# Designing a minibinder against a Gordonia antitoxin-domain protein

The target was the antitoxin Xre/MbcA/ParS-like toxin-binding domain-containing protein from Gordonia.

Target sequence: MEGNSFQQAVTASPATMTFTIVDVLSIDTAAAAVGVSDPRTLRNWATGNQNLRQRALVRLTVVFQIVQELQSVLSDLQVRQWFTTINPTLNYRSVLRVLDEDPIEMTAPQLLRYATEFAAQVQAGTAAVRAGDQTIGR

Starting binder: MSEEEKEEERKEFGEVLVDIYEKIGEEYIERAYKRQKKQHEAYKEEYEKTGSENTLNFVKYLEATIEEFEKKRKQ

Computed backbone of the complex, before any changes:
Amino acid sequence: MEGNSFQQAVTASPATMTFTIVDVLSIDTAAAAVGVSDPRTLRNWATGNQNLRQRALVRLTVVFQIVQELQSVLSDLQVRQWFTTINPTLNYRSVLRVLDEDPIEMTAPQLLRYATEFAAQVQAGTAAVRAGDQTIGR
Amino acid sequence: MSEEEKEEERKEFGEVLVDIYEKIGEEYIERAYKRQKKQHEAYKEEYEKTGSENTLNFVKYLEATIEEFEKKRKQ
């Protein structure tokens, strides 16, 4: 089963995870999300030449999972906005602020739930729009 | 870092990650477990083709996570 879907879907090494979040979020947002002050560190991770320590790998994995959940229903720009926009559900903090201020072990379940529920709501809204044919126009 | 220390890091990674997923809920645990199993299969094949030490290290992280999933399901 060398089909395109299996290999393409599961090549998410640490390097691939880093490449994906940088591609979707841009380098500066990705760096903030994973807690890296110097964007060059992300370029090094993306090369595959660096073995990440456990704590960095946990955070990278969580951020990647959030991006993956949202990408199923959002454009790259919308995913980036999801991370950067002040969110009433998070007590008027952005997701980036939550990741920066709170320990990842405490916040990861909440953020992954929010991403999963948000994606489900977008999917339900998309199905309703197709059925009701709300105008997409400006 | 010694091989024993690397093994400890991988065990801790698996424990932390599975704990995170358990706090989300059962549907998410099942999706995450299946995804991890598919990743593991794919990355073992990639290691067999390339011999990359970084790929092998990631395979071992995936194995530690899968072991933790399966241990918790038996409890």
């Amino acid at each position: 089963m060398e089909g395109n879907s299996f290999q393409q879907a599961v090549t998410a090494s640490p390097a691939t995870m880093t490449f994906t979040i940088v591609d979707v979020l841009s380098i500066d947002t990705a760096a903030a999300a994973v807690g890296v002050s110097d964007p060059r560190t992300l370029r090094n991770w993306a090369t595959g030449n660096q073995n990440l320590r456990q704590r960095a790998l946990v955070r990278l994995t969580v951020v990647f999972q959030i991006v993956q959940e949202l990408q199923s229903v959002l454009s790259d720009l919308q995913v980036r906005q999801w991370f950067t926009t002040i969110n009433p559900t998070l007590n008027y903090r952005s997701v980036l602020r939550v990741l920066d201020e709170d320990p990842i072990e405490m916040t990861a379940p909440q953020l992954l739930r929010y991403a999963t529920e948000f994606a489900a709501q977008v999917q339900a809204g998309t199905a309703a729009v197709r059925a009701g044919d709300q105008t997409i126009g400006r | 870092m010694s091989e024993e220390e690397k093994e400890e890091e991988r065990k801790e990674f698996g424990e932390v990650l599975v704990d995170i997923y358990e706090k989300i809920g059962e549907e998410y645990i099942e999706r995450a477990y299946k995804r991890q199993k598919k990743q593991h299969e794919a990355y073992k094949e990639e290691y067999e083709k390339t011999g990359s030490e970084n790929t092998l290290n990631f395979v071992k992280y995936l194995e530690a996570t899968i072991e933790e999933f399966e241990k918790k399901r038996k409890q």

All structures and binding effects here are model predictions, and experiments might show something different.

## A binder loop and the target's Thr11–Ser13 stretch

We began with S52D, which the modeled complex suggested would tighten binding greatly, and it became the incumbent. Position 52 lies in the loop before the binder's third helix, where neither serine nor aspartate kept a lasting hold on the target. Aspartate may have steadied the loop, but the contacts do not explain the gain.

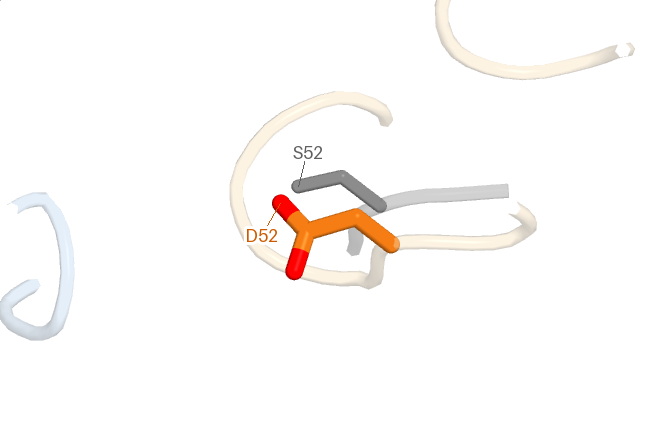
S52D, with no target residue near enough to draw; close-ups show the old side chain in gray, the new in orange and target residues in blue. Only one of the repeated predictions is pictured each time, with dashes for its possible hydrogen bonds; only those that persist from model to model count as bonds in the text.

Next came Y43Q, which far outperformed the incumbent in the predictions and replaced it. On the binder's second helix, Tyr43 had lain against the target's Thr11, Ala12 and Ser13, hydrogen-bonding to the backbone of Thr11 and Ser13. Glutamine kept the Thr11 bond and touched Ser13, while binder Asn54 settled against target Asn51. Perhaps a slimmer polar side chain fitted this stretch more comfortably.

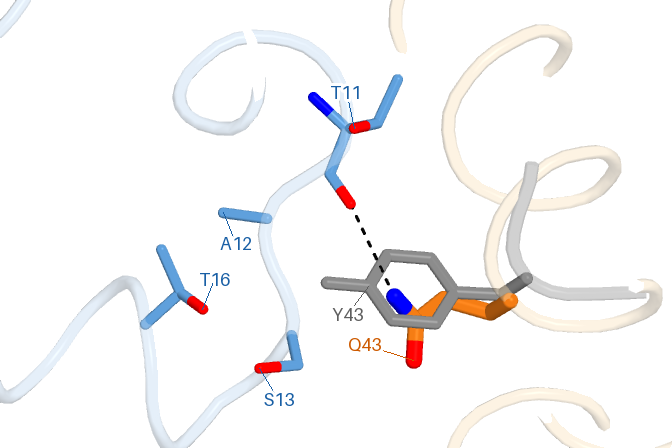
Y43Q beside target Thr11, Ala12, Ser13 and Thr16.

## The nonpolar face and its borders

For I20L, the computed verdict was strongly unfavorable. Ile20, on the binder's first helix, rested against target Ala108 and Pro109. Leucine reached both and added Glu105, and binder Tyr28 gained a hydrogen bond to target Gln65. The contacts leave the loss unexplained, though isoleucine's branch near the backbone may have fitted better. We kept Ile20.

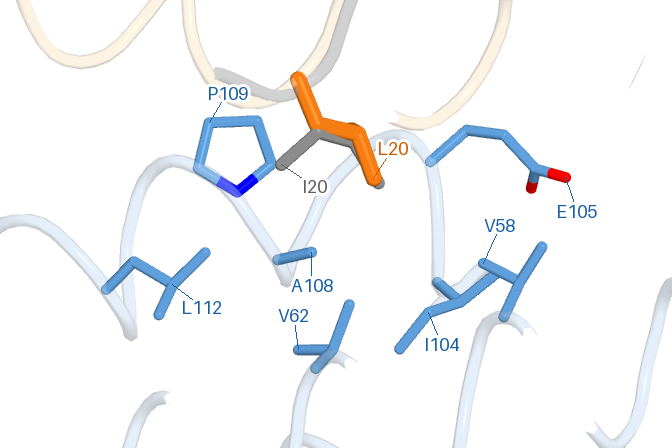
I20L among target Val58, Val62, Ile104, Glu105, Ala108, Pro109 and Leu112.

The F13Y/I24V/F58Y variant was predicted to bind more strongly than the incumbent, and took its place. On the first helix, Tyr13 retained phenylalanine's contacts with target Leu57 and Val58, added Gln54, and hydrogen-bonded to Thr61. The smaller Val24 still met target Pro109, Leu112 and Arg113. On the third helix, Tyr58 stayed against target Ser13, Pro14 and Leu57 but let go of Met17. The new hydrogen bond is an attractive explanation, but no edit can take the credit alone.

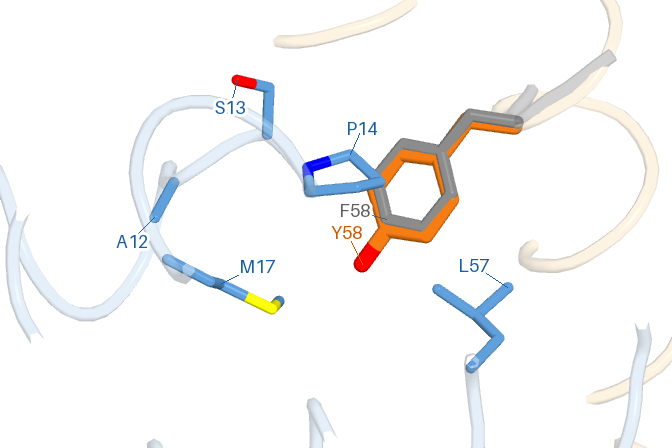
F58Y beside target Ala12, Ser13, Pro14, Met17 and Leu57.

The model suggested that Y61F left binding essentially unchanged, so the incumbent stayed. Tyr61, on the binder's third helix, leaned on target Gln54 and Leu57 and hydrogen-bonded to the Gln54 backbone. Phenylalanine lost that bond and kept the packing, so the hydroxyl appeared dispensable.

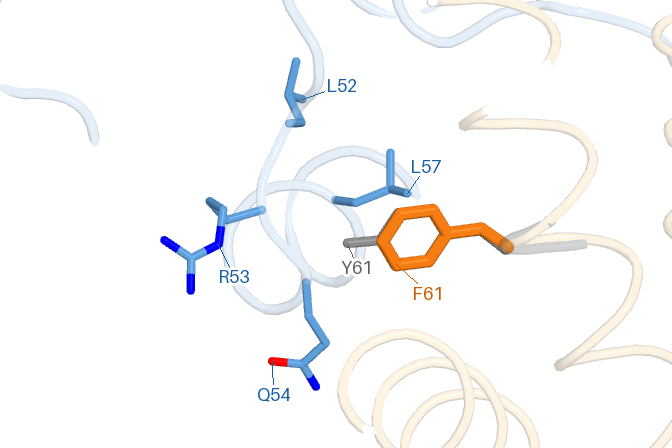
Y61F near target Leu52, Arg53, Gln54 and Leu57.

R31K underperformed the incumbent in the predictions and was dropped. From the binder's second helix, arginine and lysine each formed a salt bridge with target Glu69. With lysine, however, binder Leu17 lost target Thr61, while binder Asn54 picked up target Asn49. Arginine's longer reach and broader charged tip may have seated the binder better.

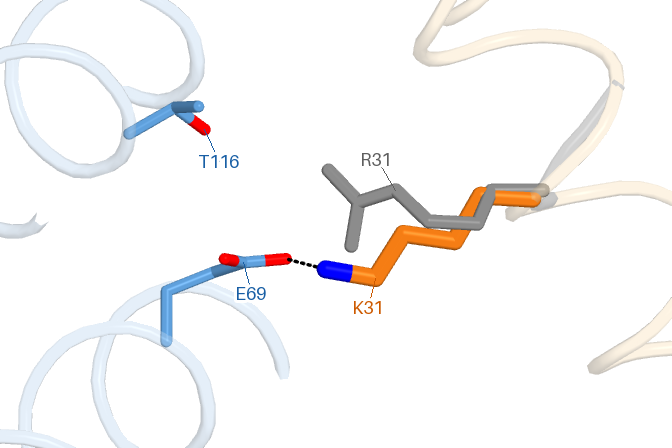
R31K with target Glu69 and Thr116.

Looking at Y58A, the predicted verdict was heavily unfavorable, and Tyr58 stayed. Its ring had covered target Ser13, Pro14 and Leu57; with alanine, the binder could not be placed reliably. Phenylalanine had also served here, so the likely problem was losing a broad ring against a largely nonpolar patch.

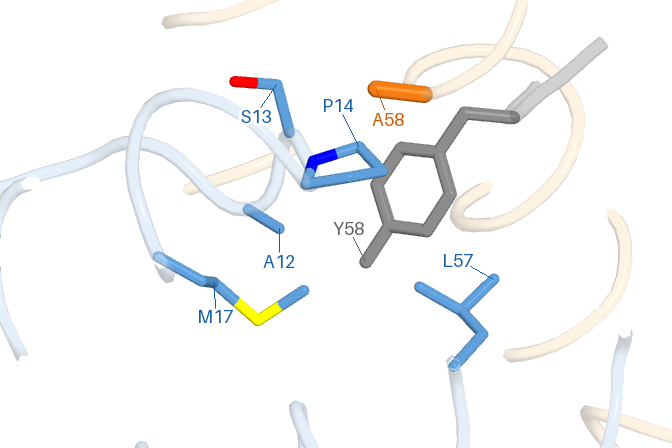
Y58A facing target Ala12, Ser13, Pro14, Met17 and Leu57.

With Y13Q, predicted binding was much weaker than the incumbent's. Glutamine still reached target Gln54 and Val58, but lost tyrosine's contact with Leu57 and its hydrogen bond to Thr61. Binder Leu17 gained a contact with Val58. A flexible amide was apparently a poor substitute for a ring here, and we left it behind.

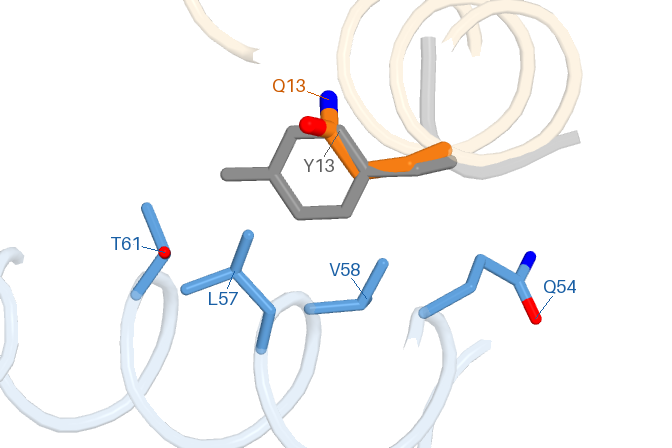
Y13Q with target Gln54, Leu57, Val58 and Thr61.

At the same position, the model suggested that Y13L loosened binding sharply, and it too was discarded. Where tyrosine had spanned target Gln54, Leu57, Val58 and Thr61, leucine gave no trustworthy arrangement of the complex. Since phenylalanine had sat here earlier, the site probably needed an aromatic ring's size and flatness as well as its nonpolar character.

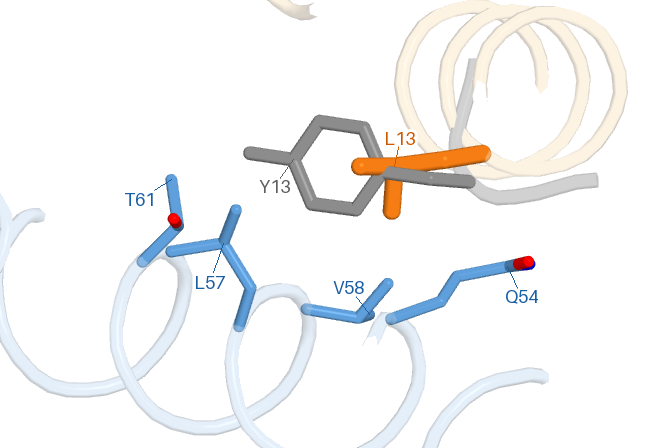
Y13L opposite target Gln54, Leu57, Val58 and Thr61.

## The binder's second and third helices

The R35L/D52N/Y61F variant roughly matched the incumbent in the predictions, without displacing it. On the second helix, Leu35 kept arginine's contact with target Val10 but lost its packing and hydrogen bond with Gln65. Binder Tyr21 left target Leu112 and bonded to Gln65, possibly compensating. Asn52 only grazed target Gly48, and Phe61 again gave up the Gln54 backbone bond. Unless the edits offset one another, position 52 did not need a negative charge.

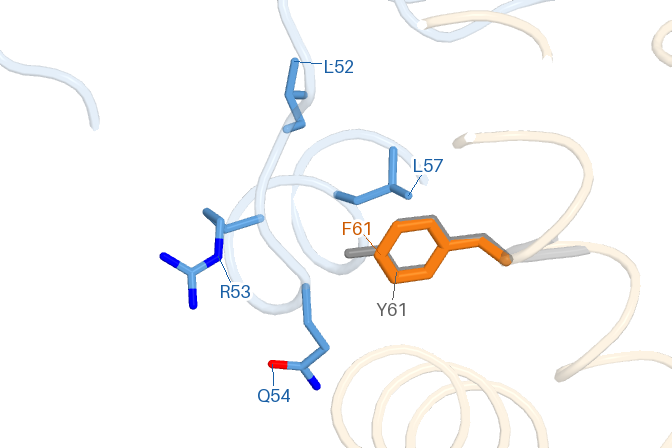
Y61F, from the combined variant, near target Leu52, Arg53, Gln54 and Leu57.

For Y28K/Q43W/N54Y, the modeled verdict was decidedly unfavorable, and none of the edits was kept. On the second helix, Lys28 gave up tyrosine's contact with target Leu112 and merely brushed Thr116. Trp43 lay against target Thr11 and Ser13, with its backbone partner now Ala12 instead of Thr11. On the third helix, Tyr54 traded asparagine's hydrogen bonds with target Gly48 and Asn51 for one to the Asn49 backbone, spreading over Asn49, Gln50 and Asn51.

Some contacts appeared elsewhere, but binder Arg31 lost its salt bridge to Glu69, Val24 left Arg113, and Arg35 no longer rested against Gln65. The added bulk may have shifted the binder, though we cannot blame any single edit.

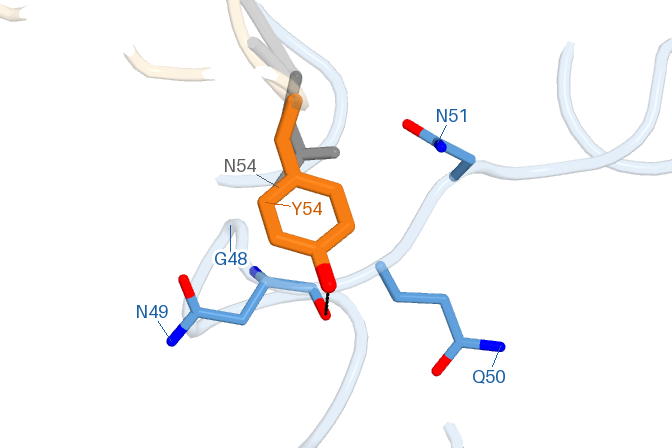
N54Y along target Gly48, Asn49, Gln50 and Asn51.

## The first helix and the polar rim

L17E was predicted to bind far more weakly than the incumbent, so leucine stayed. Leu17, on the binder's first helix, had rested against target Thr61. Glutamate found no consistent partner, and the binder sat differently on the target. Burying a charge is costly, which may explain the move.

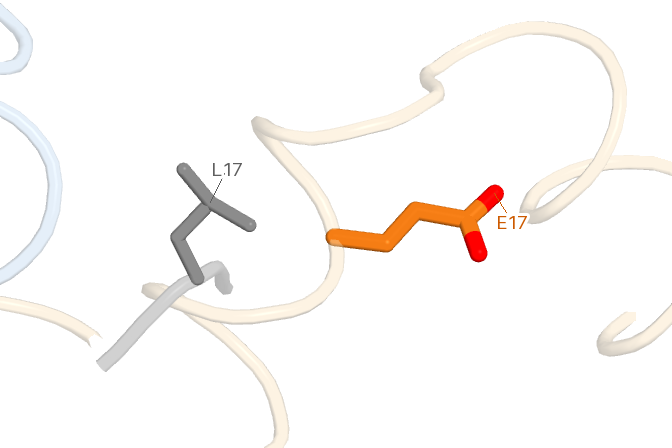
L17E, with the old binder laid onto the new pose and no target residue near enough to draw.

The modeled complex suggested that E9D/Y61F/K74A made little difference to binding, and the incumbent remained. On the first helix, the shorter Asp9 lost glutamate's salt bridge to target Arg53, yet still touched Arg53 and Gln54 and bonded to the Gln54 backbone. Phe61 behaved as before, and position 74, at the end of the third helix, held no lasting contact with either side chain. The salt bridge seemed expendable, at least in this combination.

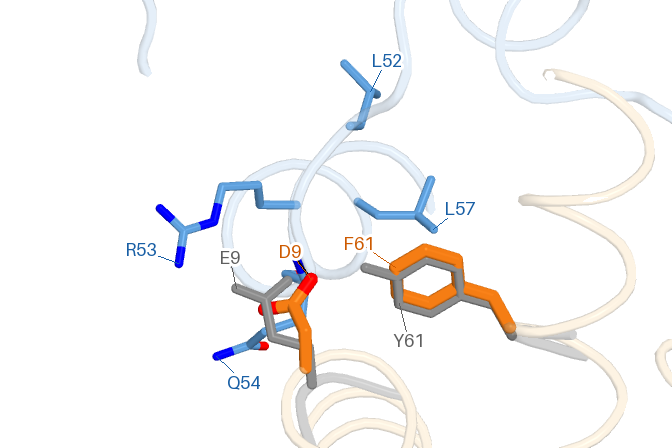
Y61F and E9D near target Leu52, Arg53, Gln54 and Leu57.

L17H fell far short of the incumbent in the predictions and was set aside. With histidine replacing the leucine that met target Thr61, the model found no dependable way to seat the binder. Together with the glutamate result, this suggested that the site preferred a nonpolar side chain, despite threonine's hydroxyl.

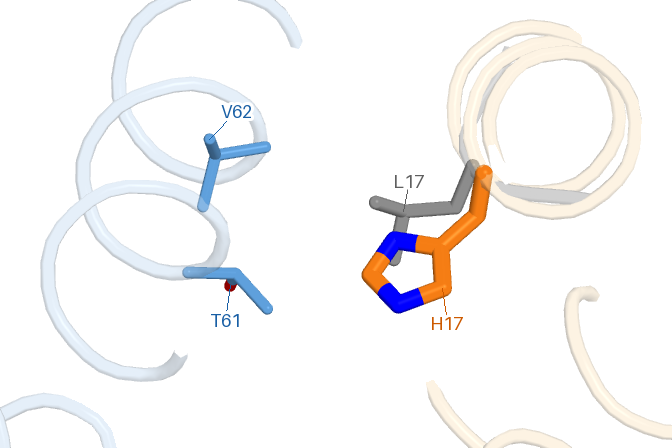
L17H, laid onto the earlier design's pose, beside target Thr61 and Val62.

Turning to E12Q, the computed verdict was neutral, and we retained Glu12. Both side chains lay against target Gln54 from the binder's first helix, although binder Glu9 stopped resting against target Arg53 in the variant. The amide has nearly the same shape as the acid, and the charge evidently contributed little.

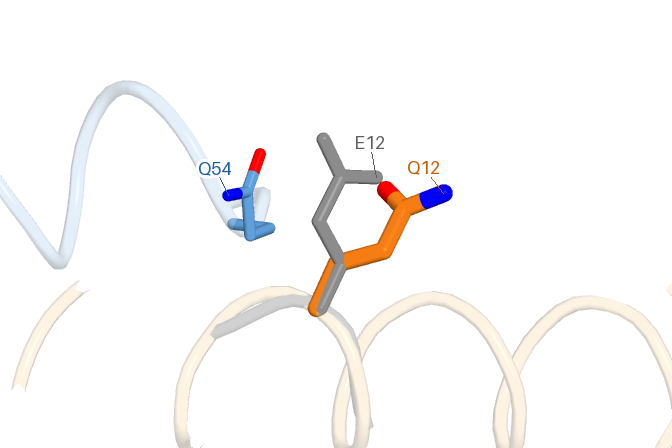
E12Q beside target Gln54.

For R35L alone, predicted binding was on par with the incumbent's, and arginine stayed. Leucine gave up target Val10 and Gln65, including the hydrogen bond, and touched Phe6 instead. Binder Tyr21 again moved in to bond with Gln65, which may be why the loss cost so little.

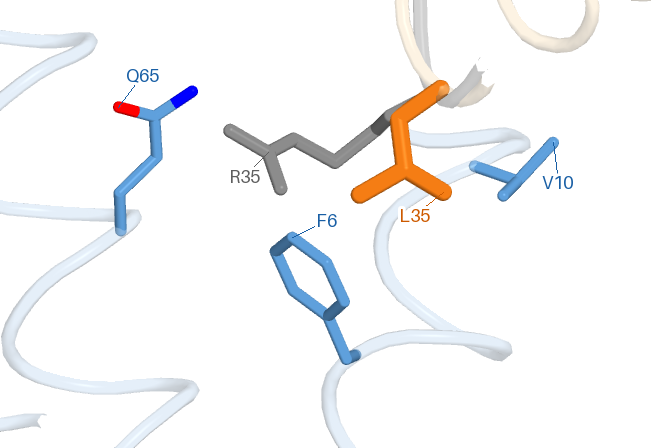
R35L among target Phe6, Val10 and Gln65.

## What the target wants from a binder

The best design overall carried F13Y/I24V/Y43Q/S52D/F58Y. It was predicted to bind far better than the starting design, and its interface was modeled with confidence.

Final binder: MSEEEKEEERKEYGEVLVDIYEKVGEEYIERAYKRQKKQHEAQKEEYEKTGDENTLNYVKYLEATIEEFEKKRKQ

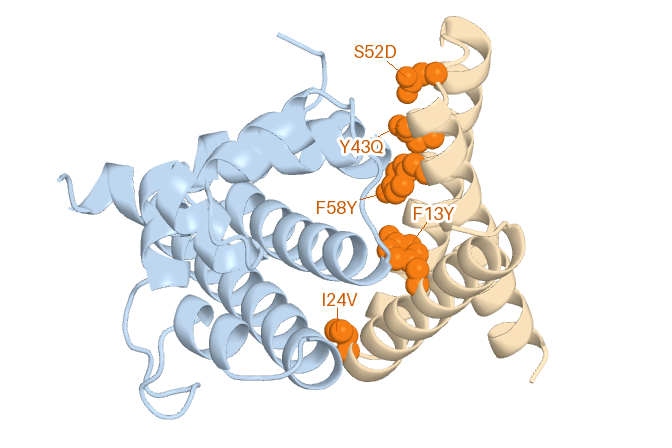
The final complex, with the target pale blue, the binder pale orange and the side chains that differ from the start as orange spheres.

The predictions favor a nonpolar core with aromatic rings at binder positions 13 and 58. Tyr13 covered target Leu57 and Val58 and bonded to Thr61, while Tyr58 covered Ser13, Pro14 and Leu57. Beside them, the predictions favor leucine at 17 against target Thr61 and isoleucine at 20 against Ala108 and Pro109, with valine accommodated at 24.

Around that core, they favor arginine at 31 for target Glu69, glutamine over tyrosine at 43 for the Thr11 backbone, and aspartate over serine in the loop at 52, where asparagine may also serve. Binder positions 12, 35 and 61 tolerated the edits tried, as did 9 and 74 in combination.

They argue against glutamine or leucine at 13, alanine at 58, charged or polar residues at 17, and the Y28K/Q43W/N54Y combination. Even the conservative I20L and R31K weakened predicted binding, so at those positions side-chain shape seems to matter along with chemistry.